# Reading an antibody interface on an SMI1/KNR4 family protein

Target, an SMI1/KNR4 family protein from Micrococcales: MTQRPALPELYERMVEAELTEIHPWALLLGDKWEHRATHIEEVFPGWEIVPFARRTDNDDVACWDGHRVVLIDDYDLMRDNGVVRRHVMREYPSMDEWLHTAVQDFIEFGPL

Starting binder, an antibody Fv with heavy chain (HC) and light chain (LC), each numbered sequentially: VH: EVQLVESGGGLVQPGGSLRLSCAASGFAVGRGHMNWVRQAPGKGLEWVSYINSDDDEIYYADSVKGRFTISRDNAKNSLYLQMNSLRAEDTAVYYCARQGKVYYDGYTFLRIAYWGQGTLVTVSS VL: DIVMTQSPLSLPVTPGEPASISCRSSQSVLLRGRYNYLDWYLQKPGQSPQLLIYLASNRFSGVPDRFSGSGSGTDFTLKISRVEAEDVGVYYCMQALDLYTFGQGTRLEIK

Modelled complex:
């Protein structure tokens, strides 16, 4: 993907406000987005998801599927009969709900 | 299956340089949280360096900081350790290691789980 | 810097009997009262280290259930309920809260 698909308005507001890191979460911007989006297309061909953030301490990836946020694992791939499984570790009905959890993750795992 | 094969060890004089390589298979090294860990002969394990999957978190043990550089080449699926200004106390077997995901209490964690066989570096006159 | 101290440093055991290895950290490795960033490794003779226990008490994949970990904060224990000949090697604890620091190792030998 040479151009990032549209994400919810909240995401654009976060980028505009420079709220790009809520440790351990970091937004996937610029070349980091391109690299991760390319990898996701390679390992999950045909899955219409847009990566937008990664969790730096465990490498979980938050993706937008057009309707909800899904957390995926593109790190330790699972396979069913030689085909990579599209495993959703957790889902959120909106990016707002994911952001609440990202703040809770900062409270739990952020710097001391 | 994750496999790591170190190479590039050997005998080098103090003040010299050496580059260690770690060939990875079973995963893309560009999607790896990778470590170097060393073990001096007859001694215990000592962590040396870490690089995360996006190259934006890189850490070194104080004993090697400024002298050693961790890097990777995704095209060759390989991790490297450039070692400069080598000292006798750097003599050790150097292990390449990858963190794997484990699950606990509703969260995933990365733990150092997969190790290569090691390559011996000897720093001696 | 977090210093990890193991005892004993040498542990001769009779096969079939239990073994216990202690690990102490100079600072708590318990993150916010919930997660102990303490792992255990075994290095068998002539081999690379292998992960046994992660986060104080969780067995890594393929590790026999005779291995168990316990403890919290600064004091941790690895137990082997019935030592087998294949358990010979050096056991290391490692803190992972602030970078990585190994203990000095405990050599388990068959007597």
């Amino acid at each position: 993907m040479t151009q990032r698909p549209a994400l919810p308005e909240l995401y654009e507001r976060m980028v505009e406000a420079e709220l790009t890191e809520i440790h351990p979460w970091a937004l996937l911007l610029g070349d980091k987005w391109e690299h991760r989006a390319t990898h996701i297309e390679e390992v999950f061909p045909g899955w219409e998801i847009v990566p937008f953030a990664r969790r730096t301490d465990n490498d979980d990836v938050a993706c937008w599927d057009g309707h909800r946020v899904v957390l995926i694992d593109d790190y330790d791939l699972m396979r069913d009969n030689g085909v990579v499984r599209r495993h959703v570790m957790r889902e959120y009905p909106s990016m707002d709900e994911w952001l609440h959890t990202a703040v809770q993750d900062f409270i739990e795992f952020g710097p001391l | 299956e994750v496999q790591l094969v170190e190479s590039g060890g050997g005998l080098v004089q103090p003040g010299g340089s050496l580059r260690l390589s770690c060939a990875a298979s079973g995963f893309a090294v560009g999607r790896g949280h990778m470590n170097w860990v060393r073990q001096a002969p007859g001694k215990g394990l000592e962590w040396v360096s870490y690089i995360n999957s996006d190259d934006d978190e890189i850490y070194y043990a104080d004993s090697v900081k400024g002298r050693f550089t961790i890097s990777r080449d995704n095209a060759k699926n390989s991790l490297y350790l450039q070692m400069n200004s080598l000292r006798a106390e750097d003599t050790a077997v150097y292990y390449c290691a990858r963190q794997g995901k484990v699950y606990y209490d509703g969260y995933t964690f990365l733990r150092i789980a997969y190790w290569g066989q090691g390559t011996l570096v000897t720093v001696s006159s | 810097d977090i210093v990890m101290t193991q005892s004993p440093l040498s542990l001769p055991v009779t096969p079939g009997e239990p073994a216990s290895i202690s690990c102490r950290s100079s600072q708590s490795v318990l993150l916010r009262g919930r997660y102990n960033y303490l792992d255990w490794y075994l290095q068998k003779p002539g081999q690379s280290p292998q992960l046994l226990i992660y986060l104080a008490s969780n067995r890594f994949s393929g590790v026999p259930d005779r291995f168990s970990g316990s403890g919290s904060g600064t004091d941790f224990t690895l137990k082997i309920s019935r030592v087998e000949a294949e358990d010979v090697g050096v056991y290391y604890c490692m803190q992972a809260l602030d970078l990585y620091t190994f203990g000095q190792g405990t050599r388990l030998e068959i007597k």

Every structure and every binding outcome discussed here is computed, not measured.

## Where both chains meet the target

Q: Could you kindly advise me whether HC Ser53→His / LC Tyr37→Met weakens or strengthens the grip of this binder on the target?

A: Weakens it, by a large predicted margin, so the parent stays as it is. In CDR-H2, HC Ser53 hydrogen-bonds to the target's Asp59; His53 keeps that bond and also touches Asp59. In CDR-L1, LC Tyr37 only grazes the target's Phe109, and Met37 has no steady contact. Elsewhere, HC Phe109 loses its contact with the target's Phe109, which may be part of the cost. The two mutations cannot be separated.

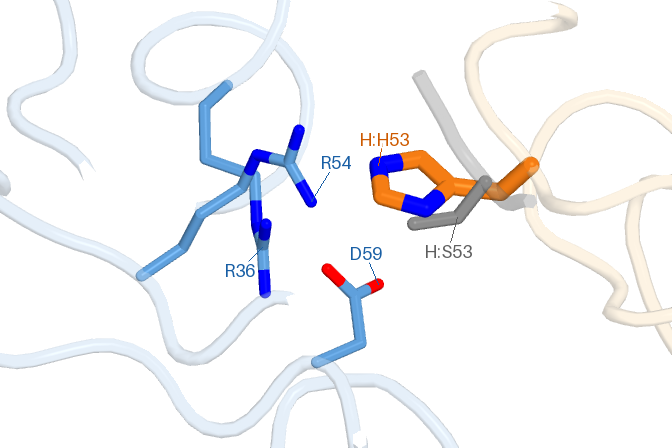
HC Ser53→His near the target's Arg36, Arg54 and Asp59, with the old side chain in gray, the new one in orange and the target's residues in blue. The close-ups each come from a single predicted structure, whose polar contacts are dashed; the text follows the consensus of the predictions, so the two can differ.

Q: Comment on whether HC Leu110→Tyr favours or disfavours binding to the target.

A: It strongly disfavours binding in the prediction, and the parent is kept. HC Leu110, in CDR-H3, lies against the target's Asn58 and Tyr75. With Tyr110 the model finds no placement it can trust, so there are no new contacts to read. The larger side chain may simply be too big for this spot.

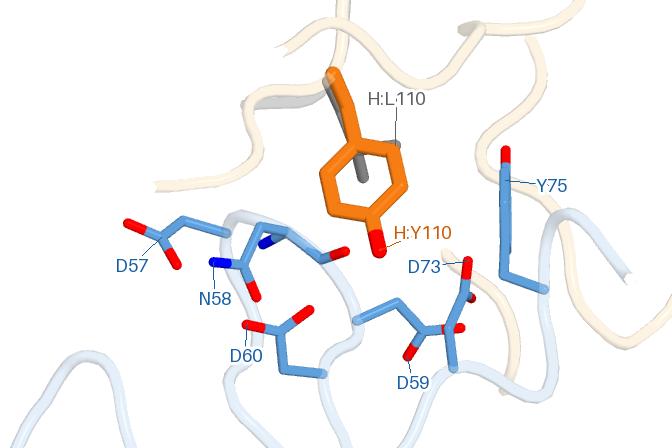
HC Leu110→Tyr, laid onto the earlier design's pose, near the target's Asn58, Asp59 and Tyr75.

Q: Could HC Phe109→Ile / HC Leu110→Phe cost the binder some of its grip on the target?

A: Yes, the predicted grip loosens greatly, and neither mutation is kept. HC Phe109 touches the target's Phe109, whereas Ile109 only brushes Asp57 and Asn58. Phe110 reaches more of the target than Leu110 does: Asp57, Asn58, Asp59 and Tyr75. Yet HC Asp56 loses its salt bridge with the target's Arg54. The lost aromatic contact and salt bridge may outweigh what Phe110 gains, though the pair does not show which mutation does the harm.

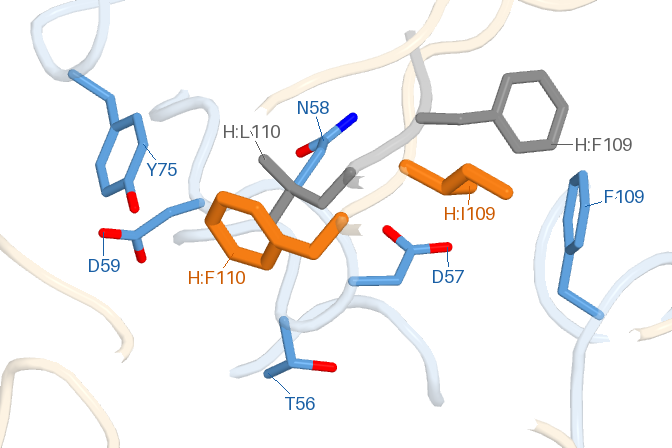
HC Phe109→Ile / HC Leu110→Phe near the target's Asp57, Asn58, Tyr75 and Phe109.

## The heavy-chain loops

Q: Does HC Gly32→Phe / HC Asp56→Asn bring about stronger binding than that of the parent?

A: No, binding is predicted to weaken greatly, and the parent stands. HC Gly32, in CDR-H1, scarcely meets the target's Tyr75. HC Asp56, in CDR-H2, forms salt bridges with the target's Lys32 and Arg54. The model gives the double mutant no reliable placement. Asn56 is neutral and cannot form those salt bridges, a likely handicap, but Phe32 may be to blame as well.

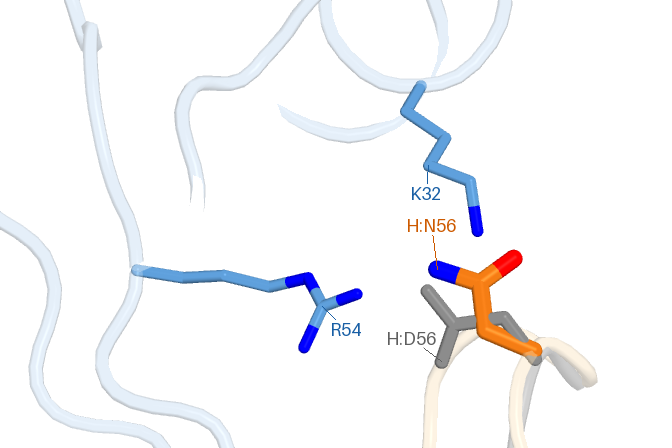
HC Asp56→Asn, laid onto the earlier design's pose, near the target's Lys32 and Arg54.

Q: Could you kindly advise me whether HC Lys101→Pro / HC Thr108→Ser weakens or strengthens the grip of this binder on the target?

A: Weakens it, again by a large predicted margin; the parent is unchanged. HC Lys101, in CDR-H3, forms salt bridges with the target's Asp60 and Asp73, and its side chain hydrogen-bonds to the backbone of Asn58. HC Thr108 hydrogen-bonds to Asn58 and Asp60. No trustworthy placement emerges for the double mutant. Ser108 keeps a hydroxyl, while Pro101 has no charge to offer the acidic residues, so the loss at 101 is the likelier problem, though this pair cannot prove it.

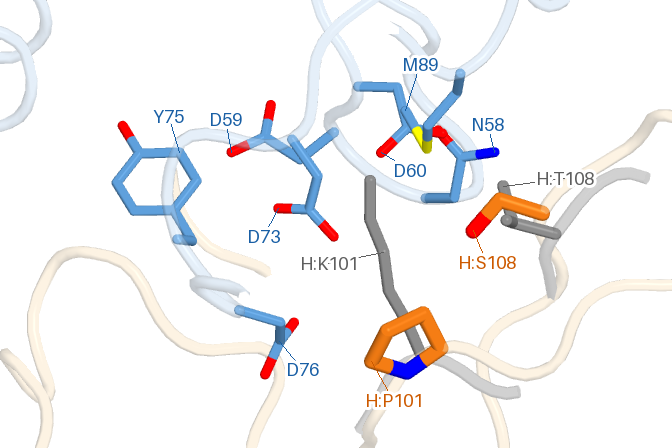
HC Lys101→Pro / HC Thr108→Ser near the target's Asn58, Asp60, Asp73 and Asp76.

Q: Comment on whether HC Leu110→Phe / LC Leu31→Ile favours or disfavours binding to the target.

A: It disfavours binding, with a large predicted loss, so the parent remains. Phe110 again touches the target's Asp57, Asn58, Asp59 and Tyr75. LC Leu31, in CDR-L1, rests against the target's Phe109 and Leu112, but Ile31 holds no steady contact. HC Ser53 also loses its hydrogen bond to Asp59. As with Tyr110, a bulky ring at HC 110 may fit poorly, but the change at LC 31 clouds the reading.

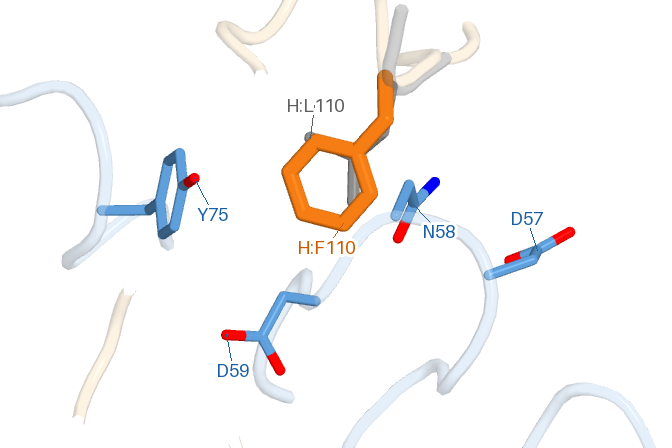
HC Leu110→Phe near the target's Asp57, Asn58, Asp59 and Tyr75.

Q: Could HC Arg98→Lys / HC Gly100→Ser cost the binder some of its grip on the target?

A: Yes, the predicted grip loosens clearly, and the parent is retained. Lys98 keeps Arg98's salt bridge with the target's Asp76 and its contact with Tyr75, but loses the side chain's hydrogen bond to the backbone of Tyr75. Ser100, like Gly100, only skims Tyr75 and Asp76. The lost hydrogen bond may explain the drop, although HC Leu110 also loses its contact with Tyr75.

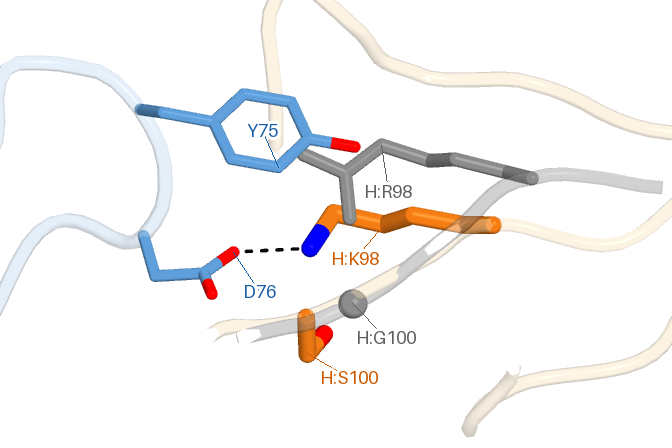
HC Arg98→Lys / HC Gly100→Ser near the target's Tyr75 and Asp76.

Q: Does HC Arg31→Phe / HC Lys101→Asn bring about stronger binding than that of the parent?

A: No, binding weakens greatly in the prediction, and both mutations are dropped. HC Arg31, in CDR-H1, sits near the like-charged Arg36 of the target and touches His39; Phe31 touches His35, Arg36 and His39. Asn101 hydrogen-bonds to the target's Asp73 but gives up the salt bridges with Asp60 and Asp73. That lost charge pairing probably hurts, though the mutations are not tested apart.

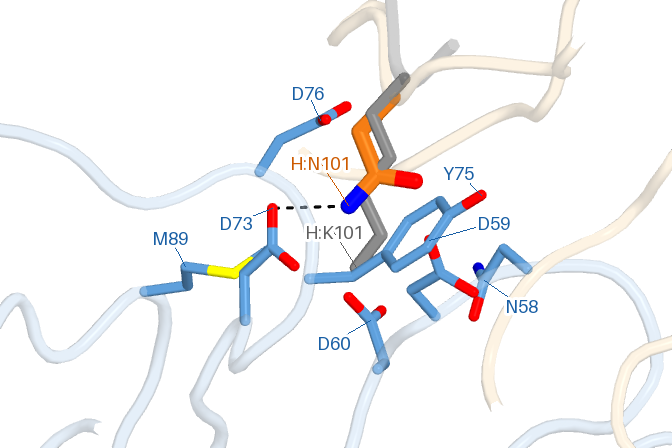
HC Lys101→Asn near the target's Asn58, Asp60, Asp73 and Asp76.

## The light-chain loop CDR-L1

Q: Could you kindly advise me whether LC Arg32→Tyr weakens or strengthens the grip of this binder on the target?

A: Weakens it greatly, by prediction, and the parent stays. LC Arg32's side chain hydrogen-bonds to the backbone of four target residues: Ile107, Glu108, Gly110 and Pro111. Tyr32 makes one such bond, to Phe109, and touches that residue's ring. This is a single mutation, so the loss belongs to it; fewer hydrogen bonds are the plausible reason.

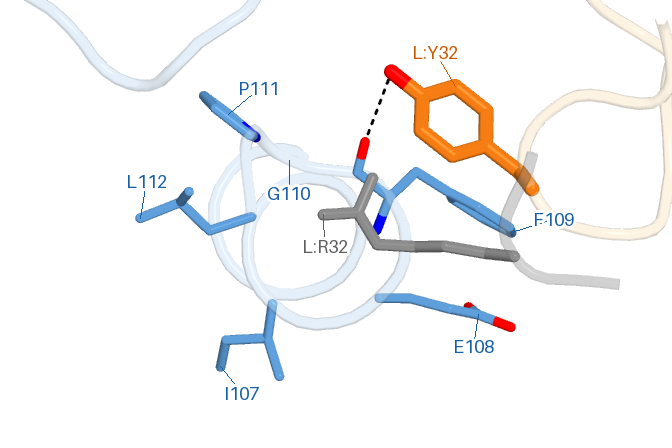
LC Arg32→Tyr near the target's Ile107, Glu108, Phe109, Gly110 and Pro111.

Q: Comment on whether LC Arg32→Ile favours or disfavours binding to the target.

A: It disfavours binding, and the predicted loss is again large; the parent is unaltered. The model cannot place this variant dependably. Ile32 has a purely hydrocarbon side chain, which cannot replace any of Arg32's hydrogen bonds, and that probably matters here.

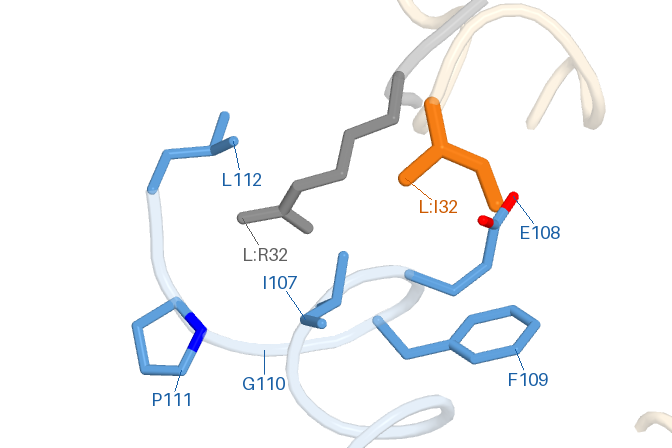
LC Arg32→Ile, laid onto the earlier design's pose, near the target's Ile107, Glu108, Gly110 and Pro111.

## The heavy-chain loop CDR-H1

Q: Could HC Arg31→Tyr cost the binder some of its grip on the target?

A: No, the grip is predicted to tighten clearly, and Tyr31 enters the parent. Arg31 sits near the target's Arg36, positive beside positive. Tyr31 removes that charge, hydrogen-bonds to the backbone of His35, and touches His35 and His39. HC Ser53 also gains hydrogen bonds to His35 and Arg36. Relief from the like charge is a reasonable explanation.

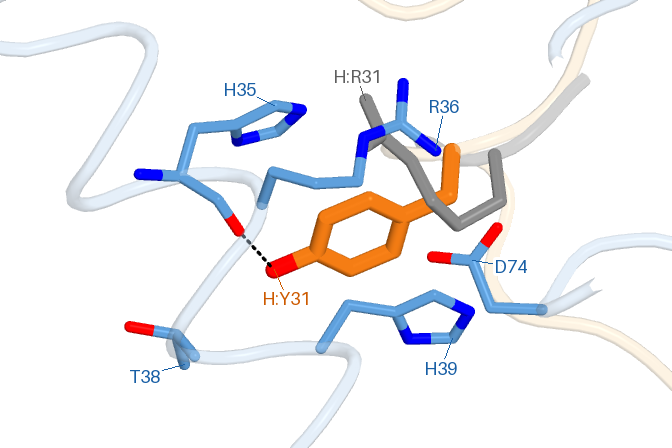
HC Arg31→Tyr near the target's His35, Arg36 and His39.

Q: Does HC Gly32→Ser / HC His33→Lys bring about stronger binding than that of the parent?

A: Yes, clearly stronger binding is predicted, and both mutations join the parent. Ser32 now rests against the target's Tyr75. His33 hydrogen-bonds to Asp59; Lys33 forms a salt bridge with it and hydrogen-bonds to the backbone of Thr56, despite lying near the like-charged Arg54. The new salt bridge may drive the gain, but Ser32 could contribute.

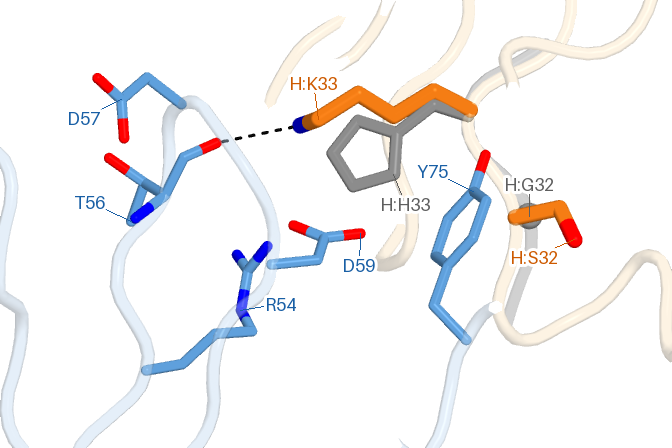
HC Gly32→Ser / HC His33→Lys near the target's Arg54, Thr56, Asp59 and Tyr75.

## CDR-H2 and the tip of CDR-H3

Q: Could you kindly advise me whether HC Asn52→Asp / HC Leu110→Ser weakens or strengthens the grip of this binder on the target?

A: Strengthens it clearly, by prediction, and both mutations are carried forward. Asn52 hardly meets the target's Arg54, whereas Asp52 forms a salt bridge with it, though close to the like-charged Asp59. Leu110 touches Asn58, Asp59 and Tyr75; the smaller Ser110 only grazes Asp57 and Asn58. The added salt bridge may more than cover that lost contact, but the shares are unknown.

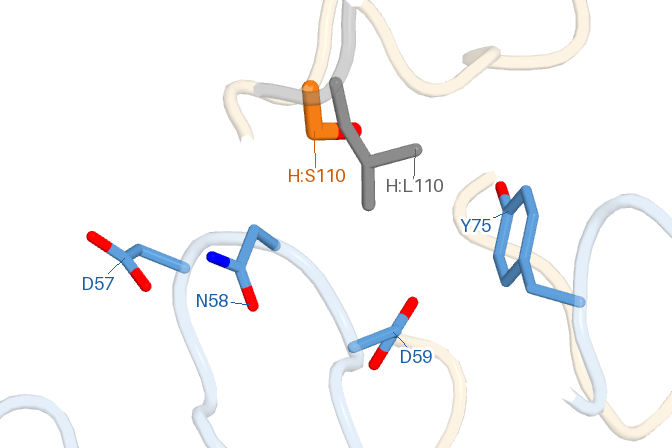
HC Leu110→Ser near the target's Asp57, Asn58, Asp59 and Tyr75.

## CDR-L1 beside the target's C-terminal end

Q: Comment on whether LC Leu31→Gly / LC Arg34→Gly favours or disfavours binding to the target.

A: It does neither; predicted binding is about the same, and the parent is kept. Leu31 loses its contact with the target's Phe109 and Leu112, and Arg34 its salt bridge with Glu108. Meanwhile, HC Tyr103 gains a hydrogen bond to Asp73 and HC Tyr107 one to Glu108. These gains may offset the losses.

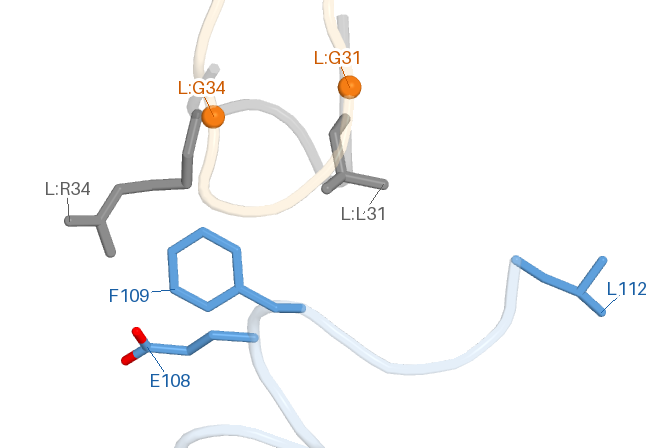
LC Leu31→Gly / LC Arg34→Gly near the target's Glu108, Phe109 and Leu112.

## The best design

The best design carries five mutations, all in HC: Arg31→Tyr, Gly32→Ser, His33→Lys, Asn52→Asp and Leu110→Ser. It is predicted to bind far better than the start.

Best binder: VH: EVQLVESGGGLVQPGGSLRLSCAASGFAVGYSKMNWVRQAPGKGLEWVSYIDSDDDEIYYADSVKGRFTISRDNAKNSLYLQMNSLRAEDTAVYYCARQGKVYYDGYTFSRIAYWGQGTLVTVSS VL: DIVMTQSPLSLPVTPGEPASISCRSSQSVLLRGRYNYLDWYLQKPGQSPQLLIYLASNRFSGVPDRFSGSGSGTDFTLKISRVEAEDVGVYYCMQALDLYTFGQGTRLEIK

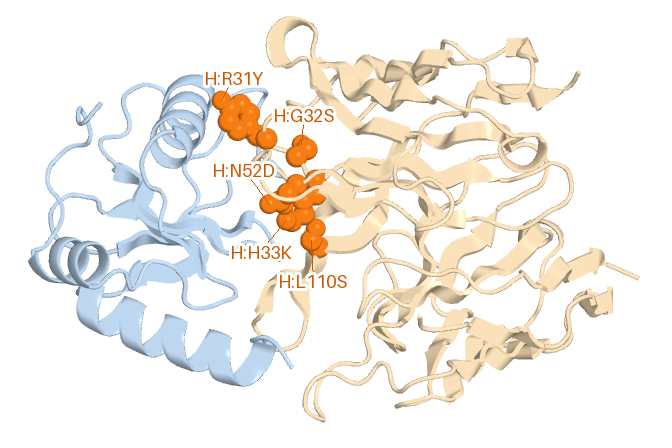
The whole final complex, with the target in pale blue, the binder in pale orange and the side chains that differ from the start as orange spheres.

## What this target wants from a binder

The predictions favor matching charge to charge. The target's Asp59, Asp60, Asp73 and Asp76 call for positive side chains, supplied by HC Lys33, Lys101 and Arg98. Both replacements of Lys101 fare far worse, though always in company, and even Lys at 98 looks poorer than Arg, with the same caution. The target's Lys32, Arg36 and Arg54 call for acids, supplied by HC Asp52, Asp54 and Asp56. Near Arg36, Tyr at HC 31 is preferred to Arg.

The clearest light-chain requirement is Arg32, whose side chain hydrogen-bonds to the backbone near the target's C-terminal end; Tyr and Ile, each tested alone, are both predicted to be far worse. HC Tyr107 and Phe109 offer aromatic contact to the target's Phe109, but the evidence for keeping Phe109 comes from a paired trial. LC Leu31 and Arg34 seem dispensable when both become Gly.

What to avoid is bulk at HC 110: Tyr alone is predicted to be far worse, and Phe does badly in both its pairings, while Ser is accepted alongside Asp52. More contact is not always better, as Phe110 shows.